# A nanobody against diaminopimelate epimerase

An exposed protein strand poses two chemical problems at once. Its backbone offers hydrogen bonds to almost any sequence, but its side chains mix grease with charge, and a partner must accommodate both. Here the strand belongs to diaminopimelate epimerase from Chloroflexota (the sequence may cover just one domain), and the binder is a nanobody. Nobody has measured binding for these designs; every structure and effect comes from a prediction model.

Target: MELRLTLASMGNPHAIHWIDADVDQFPLARIGPQVEHHPLFPNRTNFQVVQVLSPEHVRHRVWERGTGITLASGTSASAVCAAGRLTGRTGDSITDSLPGGDLELSWDGQGSVFMTGPAARVFDAEWHEA

Starting binder: QVQLQESGGGLVQAGGSLRLSCAASGRIGKNLGDGWYRQAPGKERELVATIDSDGTIKYADSVRGRFTIARDNAKNTVYLQMNSLNPEDTAVYYCNAAYRSSGSWSVTIYWGQGTQVTVSS

The two are predicted to dock like this:
């Protein structure tokens, strides 16, 4: 098995795996801890599995550092938005479909990633240029 | 592009030793770290030992002092020397390695097929 990763930082580390298949078929509970604790990441990492449906829409599943599988994550969605833009997989704005609901994110390649989500979720995620 | 092949598993009596090898082949880029994991029947896969690209080594508490990880960069091979084996060490052992592909800014983690280690009492 092999796992290709895009690495990103939102102040915290993220490893992003882009797949063509249904994101729900990915064995996240089995693979997530092996990525989180991989020696490549001295401070561990968050792990994202992303299915790109179009340049404006992704489906996304999250393994959070120290937590495991979660329904939503603001920094994870922000990392996916920035990485998708930078790798040419997405445009400037995306809908990020997570198990907990959809988030709308935009980033023009500089400054903060802007994110809007359901009122029941509390996220505070900004990308600051490294 | 990279294939990992484990070898050296088998059946051994308690108190015995085995040496596992994991050889990388194919279009090998820069090594970014190696690890050994194991999975016993009905249990989660667990980290056993890691060696990063700087040579920093970490061990799971359950194997510290009994197992030694080492990497031979010339052979693209990572080893796990397992001494003082006990029945609780019975598992399938998997190696993994991270590489940066030439001409790419992405990183890829590879896993081997696994090799069975069985420790009889």
């Amino acid at each position: 098995m092999e796992l290709r990763l895009t690495l990103a930082s939102m102040g915290n580390p993220h490893a992003i795996h882009w797949i063509d298949a249904d994101v729900d078929q990915f064995p996240l509970a089995r693979i997530g801890p092996q990525v989180e604790h991989h020696p490549l990441f001295p401070n561990r990492t968050n792990f994202q599995v992303v299915q790109v449906l179009s340049p404006e829409h992704v489906r996304h599943r999250v393994w959070e550092r120290g937590t495991g599988i979660t329904l939503a994550s603001g920094t994870s969605a922000s990392a996916v938005c920035a990485a998708g833009r930078l790798t040419g997989r997405t445009g400037d704005s995306i809908t990020d479909s997570l198990p907990g609901g959809d988030l709308e994110l935009s980033w023009d390649g500089q400054g903060s990633v802007f994110m809007t989500g359901p009122a029941a979720r509390v996220f505070d995620a900004e990308w600051h240029e490294a | 592009q990279v294939q990992l092949q484990e070898s050296g598993g088998g059946l051994v009596q308690a108190g015995g030793s085995l040496r596992l090898s994991c050889a990388a082949s194919g279009r090998i880029g820069k090594n970014l770290g190696d690890g050994w994991y194991r999975q016993a029947p009905g249990k989660e896969r667990e980290l056993v030992a890691t060696i990063d690209s700087d040579g920093t080594i970490k061990y799971a508490d359950s194997v510290r002092g009994r197992f030694t990880i080492a990497r031979d960069n010339a052979k693209n091979t990572v080893y796990l020397q397992m001494n003082s084996l006990n029945p609780e060490d019975t598992a399938v052992y998997y190696c993994n390695a991270a590489y940066r592909s030439s001409g790419s800014w992405s990183v890829t983690i590879y896993w081997g097929q696994g090799t069975q280690v069985t420790v009889s009492s």

Numbering runs sequentially along each chain, without an antibody scheme. In the starting model, the binder's CDR3 lies along the target's first strand, with binder V107, I109 and W111 making backbone hydrogen bonds to target L5, L3 and M1. Other binder residues surround the target loop holding H38, P39 and L40. Each mutant is built on, and compared with, the best design so far.

## CDR3 and its neighbors

The first mutant is G33->K + W105->N + T108->V. Binder G33, in CDR1, grazes target H38 and P39; in CDR3, W105 rests on target T87 and T108 on target L3 and R4. What is the predicted consequence for binding?

Result: Enhanced binding is predicted, and all three changes are carried forward. K33 lies against target P39 and L40, N105 hydrogen-bonds to the backbone of target L7, and V108 meets target E2 and R4. Added packing and an extra tie to the strand may both help, but no change can be credited separately.

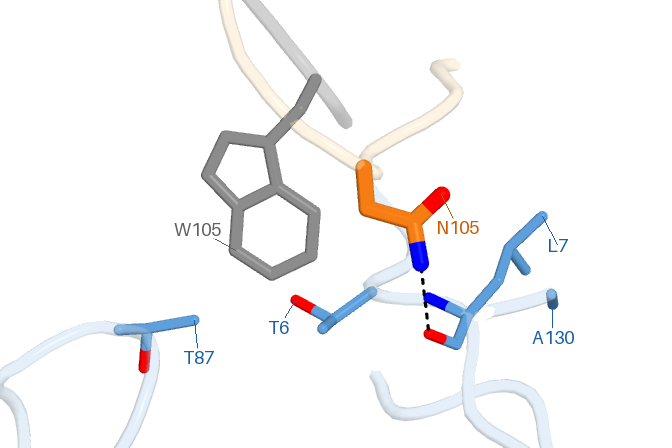
W105->N near target T6, L7, T87 and A130, with the old side chain gray, the new one orange and target residues blue. Here and below, any dashes link polar atoms that lie close in one sampled model; the text goes by what most predictions agree on, which may be fewer bonds.

Binder Y110, in CDR3, leans on target E2. Suppose Y110->F were introduced. What would happen to binding?

Result: It would probably weaken, so Y110 stays. F110 still leans on E2, and the contacts do not explain the loss. Perhaps the hydroxyl suits an acidic neighbor better than a bare ring does.

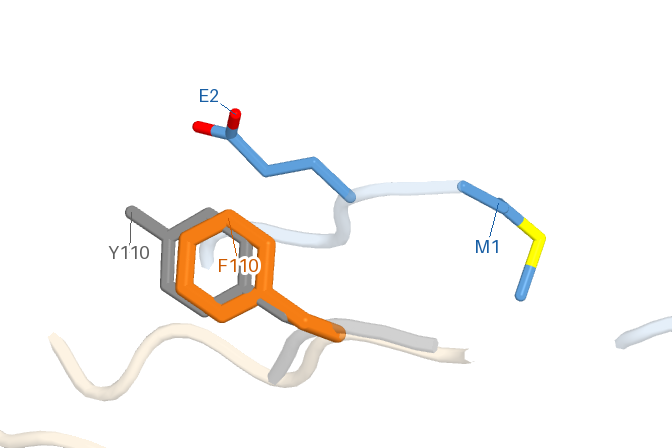
Y110->F beside target M1 and E2.

Consider T50->Y + S106->V + V107->Q + I109->W. Binder T50, in CDR2, touches target P39, and S106 brushes target L5 and T6. V107 sits against target L5 and L7, and I109 against L5, H38 and L40. Is this mutant expected to keep, gain or lose binding?

Result: It is likely to lose a great deal and is discarded. The model cannot place it reliably. A polar glutamine among leucines and two bulky rings are plausible causes, but their effects cannot be separated.

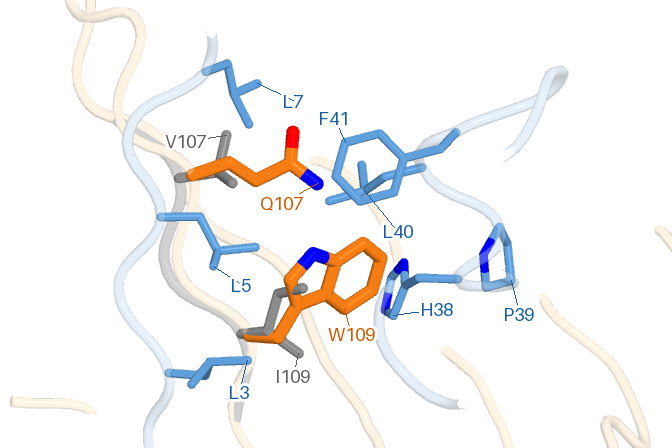
I109->W and V107->Q laid onto the earlier design's pose, near target L3, L5, L7, H38 and L40.

## Around the target's H38 loop

Binder N96, at the base of CDR3, hydrogen-bonds to target H38. Is N96->A predicted to bind more tightly than the best design so far?

Result: No; predicted binding is weaker, and N96 remains. Alanine packs against target H38 and P39 but cannot make the side-chain bond. Binder K33 and A97 gain hydrogen bonds to this loop, while binder L32 and I109 lose touch with target L40. The asparagine may hold the loop in a better packing position.

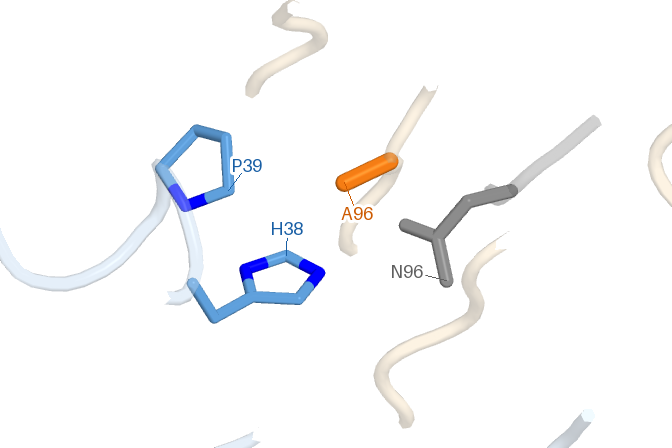
N96->A beside target H38 and P39.

Take L32->Y + T50->R + N105->L + I109->S. Binder L32, in CDR1, touches target L40, T50 touches target P39, N105 bonds to the target's L7 backbone, and I109 contacts target L5, H38 and L40. How would binding shift?

Result: It would likely weaken sharply, and the mutant is dropped. No dependable complex emerges. Serine probably leaves a greasy space unfilled and leucine cannot make asparagine's side-chain bond, though the other changes may also matter.

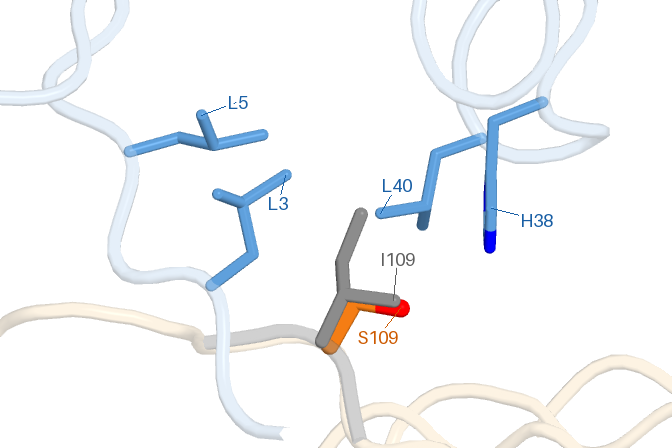
I109->S laid onto the earlier design's pose, among target L3, L5, H38 and L40.

Binder I109 sits between the target's strand and loop, touching L5, H38 and L40. Is I109->F predicted to strengthen or weaken binding?

Result: It is predicted to strengthen it, and F109 joins the best design so far. The ring keeps the backbone bond and the old neighbors while also reaching target L3 and F41. Binder V107 takes up contact with target L40 as A98 loses it. The likely explanation is that phenylalanine fills a largely hydrophobic pocket more completely.

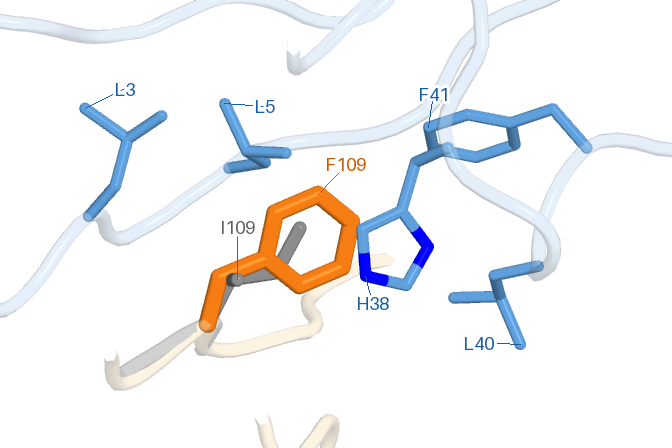
I109->F among target L3, L5, H38, L40 and F41.

## The rim of the interface

Binder S101, in CDR3, only skims target R4. What does the model make of S101->G?

Result: It predicts enhanced binding, and G101 is kept. Glycine has no lasting contact with the target, so contacts cannot account for the gain. Its backbone freedom might let CDR3 turn more comfortably.

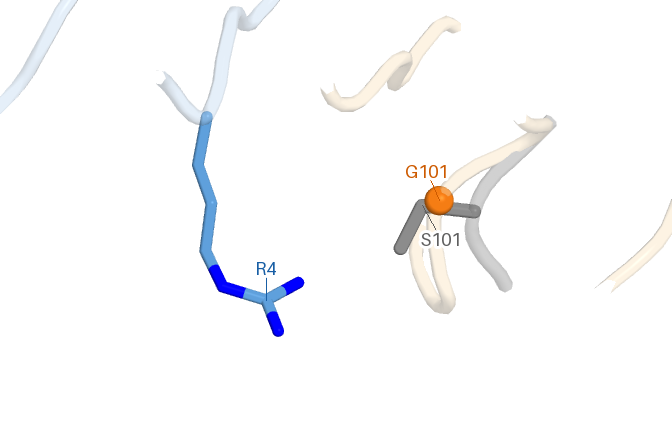
S101->G near target R4.

Binder K33 lies across target P39 and L40. Suppose the binder carried K33->V. What would follow?

Result: Probably little change at all, so K33 stays. Valine keeps the contact with L40 but not with P39. This suggests that lysine's positive charge is dispensable here.

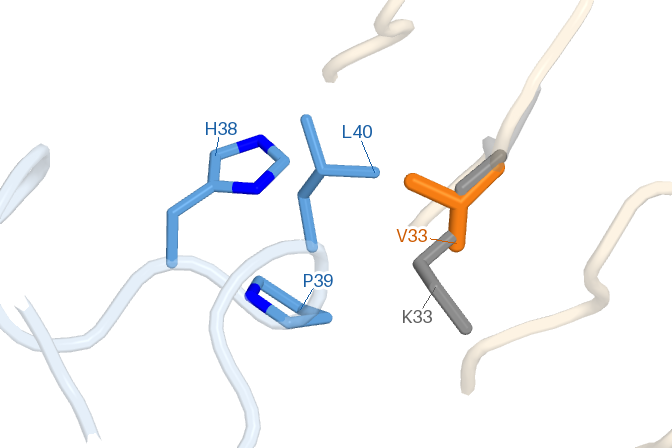
K33->V beside target H38, P39 and L40.

Binder K30, in CDR1, makes no consistent contact with the target. Should K30->S keep, gain or lose binding?

Result: It is likely to keep it, and the best design so far is unchanged. Serine does not engage the target either, presumably because this position lies outside the interface.

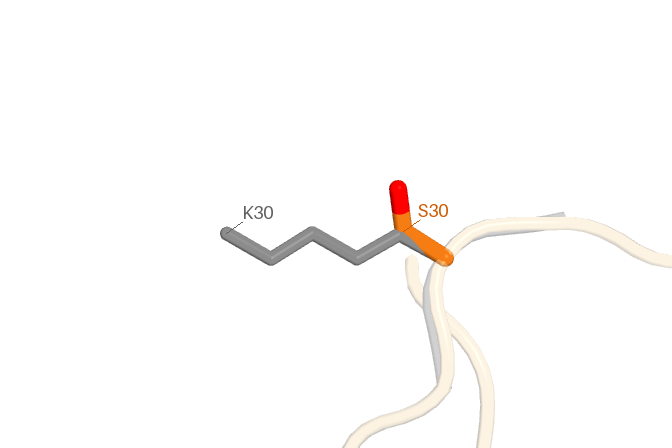
K30->S, with no target residue close enough to be drawn.

## Along the target's first strand

In S106->T + V107->S + Y110->F, all three positions belong to CDR3. Binder S106 brushes target L5, V107 nestles against target L5, L7 and L40, and Y110 now hydrogen-bonds to target E2 as well as leaning on it. Does the model favor this mutant over the best design so far?

Result: No; predicted binding is far weaker, and the changes are rejected. The binder has no trustworthy placement. Y110->F was already unfavorable alone, and a small polar serine among three leucines probably adds to the damage.

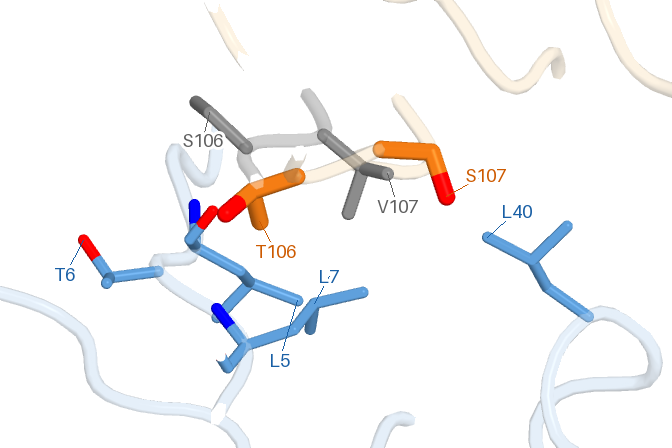
V107->S and S106->T laid onto the earlier design's pose, near target L5, T6, L7 and L40.

Next comes V107->T + F109->Y + Y110->W. Binder V107 touches the same target leucines, F109 occupies the pocket of target L3, L5, H38, L40 and F41, and Y110 bonds to target E2. How would binding respond?

Result: It would likely fall steeply, so none is retained. The model settles on no convincing arrangement. Threonine and tyrosine roughly preserve the old shapes but bring hydroxyls into greasy surroundings, which may be costly; tryptophan's share is unknown.

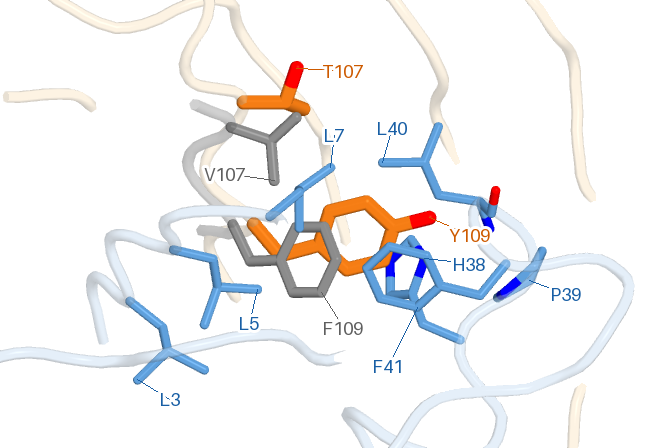
F109->Y and V107->T laid onto the earlier design's pose, near target L3, L5, L7, H38, L40 and F41.

Binder Y110 offers target E2 both a ring and a hydrogen bond. Is Y110->D predicted to strengthen or weaken binding?

Result: It is predicted to weaken it greatly, and tyrosine stays. D110 gives up both interactions and puts a negative charge near the glutamate. Repulsion would explain why the loss is more severe than with phenylalanine.

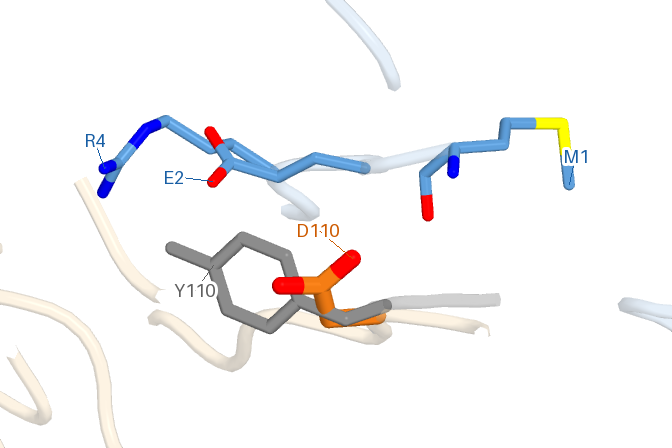
Y110->D near target M1, E2 and R4.

Now take N105->K + V108->T + F109->L + Y110->N. Binder N105 pairs backbone to backbone with target L7, V108 touches target E2 and R4, F109 fills the pocket, and Y110 bonds to target E2. What is the expected effect on binding?

Result: Reduced binding is expected, and the mutant is set aside. K105 only grazes the strand, T108 loses target R4, and N110 touches E2 without a hydrogen bond. L109 keeps its backbone bond but packs only against target L5 and H38. The loss is plausibly spread across these thinner contacts.

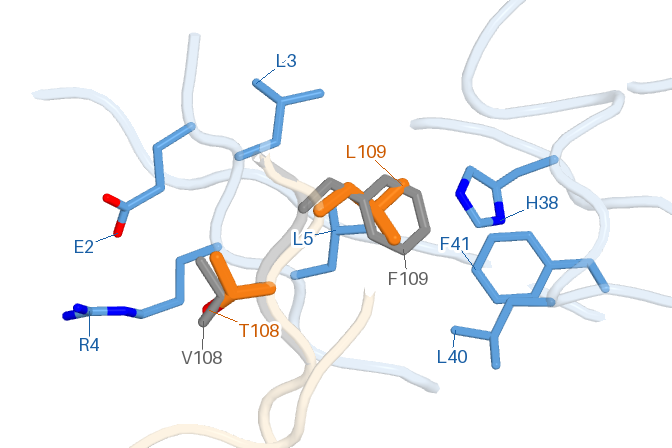
F109->L and V108->T near target E2, L3, R4, L5, H38, L40 and F41.

## From the CDR3 turn to the pocket

Binder K58, in CDR2, and Y99 and S104, in CDR3, have no regular target contacts, while S106 brushes target L5. Suppose K58->T + Y99->V + S104->Y + S106->E were introduced. What would happen?

Result: Binding would likely improve, and all four changes are carried forward. Y104 packs against target L86, T87 and W127 and hydrogen-bonds to E129, while E106 forms a salt bridge with target R4. T58 and V99 remain out of contact. Binder N105 regains its side-chain bond to the target's L7 backbone, and Y110 loses its bond to target E2. The new aromatic patch and charge pair are the likeliest contributors, although neither is tested alone.

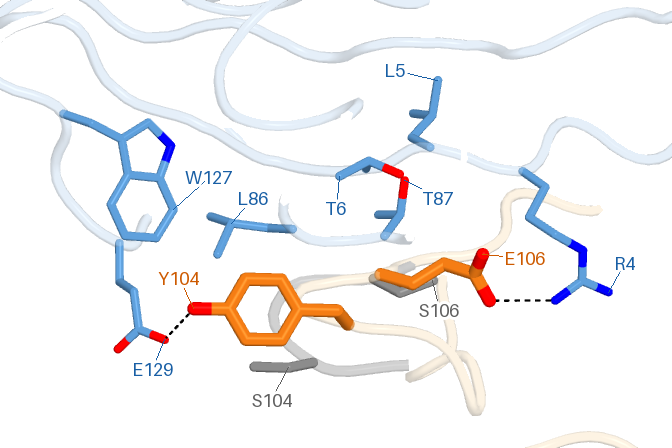
S104->Y and S106->E near target R4, L86, T87, W127 and E129.

Binder F109 is surrounded by target L3, L5, H38, L40 and F41. Is F109->Y alone expected to keep, gain or lose binding?

Result: It is likely to lose heavily, so F109 stays. Tyrosine gains a hydrogen bond to target H38 but loses F41. Binder R45 also loses its bond to target Q34, and V107 its packing on target L5. Accommodating the hydroxyl seems to disturb the fit by more than the new bond repays.

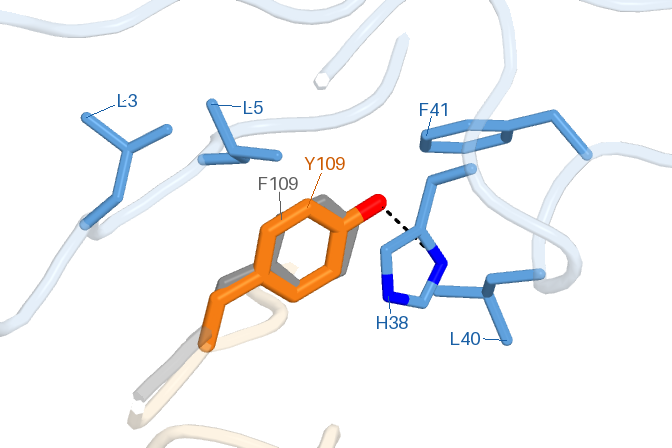
F109->Y among target L3, L5, H38, L40 and F41.

Consider K33->T + G101->M + F109->W + Y110->I. Binder K33 touches target P39 and L40, G101 is out of contact, F109 fills the pocket, and Y110 leans on target E2. Is tighter binding predicted?

Result: No; predicted binding is much weaker, and the mutant is discarded. W109 bonds to target H38 and reaches Q34 and V35, but leaves L40 and F41. Binder V107 loses packing on target L5 and L40, and R45 its bond to target Q34. T33 and M101 make only glancing contacts, while I110 still meets target E2. Tryptophan may be too large for the pocket, though it cannot be blamed alone.

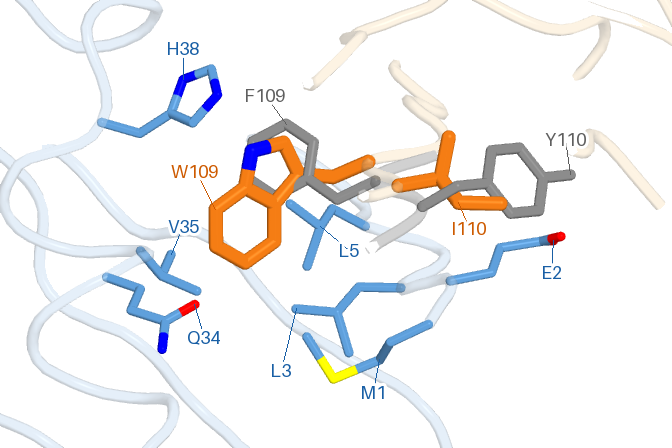
F109->W and Y110->I near target E2, L3, L5, Q34, V35 and H38.

Take G101->K + Y104->F + V107->E. Binder G101 touches nothing steadily, Y104 rests on target L86, T87 and W127 while bonding to E129, and V107 meets target L5, L7 and L40. How would binding shift?

Result: It would probably weaken drastically, and the changes are dropped. The model finds no credible docking. Burying glutamate among leucines is the leading suspect, but losing the tyrosine hydroxyl or glycine's flexibility could contribute.

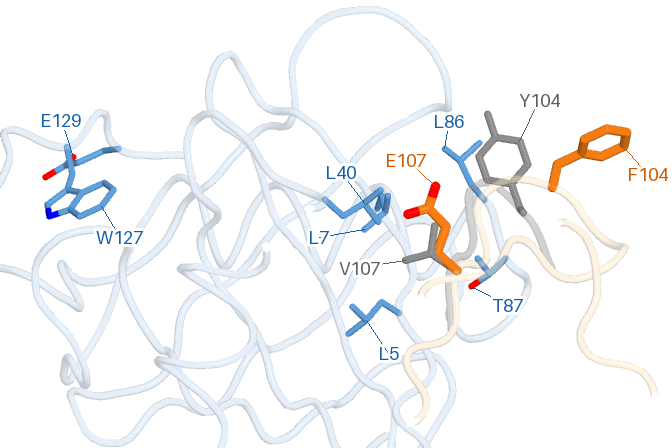
V107->E and Y104->F laid onto the earlier design's pose, near target L5, L7, L40, L86, T87, W127 and E129.

## The whole interface

The best design overall carries G33->K + K58->T + Y99->V + S101->G + S104->Y + W105->N + S106->E + T108->V + I109->F. Its interface is modelled with confidence, and it is predicted to bind far better than the starting design.

Final binder: QVQLQESGGGLVQAGGSLRLSCAASGRIGKNLKDGWYRQAPGKERELVATIDSDGTITYADSVRGRFTIARDNAKNTVYLQMNSLNPEDTAVYYCNAAVRGSGYNEVVFYWGQGTQVTVSS

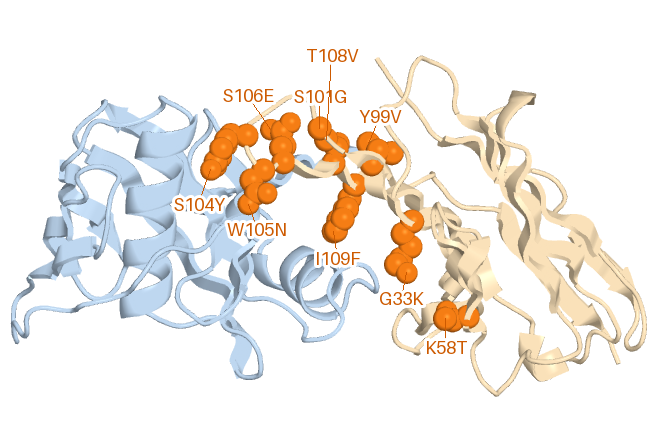
The final complex, with the target pale blue, the binder pale orange and side chains that differ from the start as orange spheres.

## What this target wants

The predictions favor a binder that extends the target's first strand, pairing the backbones of binder N105, V107, F109 and W111 with target L7, L5, L3 and M1. At binder position 109 they favor phenylalanine, which reaches target F41 and outperforms both isoleucine and tyrosine. Position 107 appears to need a nonpolar side chain such as valine: every polar replacement belongs to a mutant with a large predicted loss, though always alongside other changes.

Around this core, the predictions favor binder N96 bonding to target H38, Y110 beside target E2, and glycine over serine at binder position 101. With less certainty, because they arrive in groups, they favor binder Y104 against target W127 and E129, N105 bonding to the target backbone, and E106 opposite target R4. Binder position 30 tolerates serine, and 33 tolerates valine.

The things to avoid are a negative charge beside target E2, polar groups among the target's leucines, and anything at binder position 109 that gains a hydrogen bond at the expense of packing in the pocket.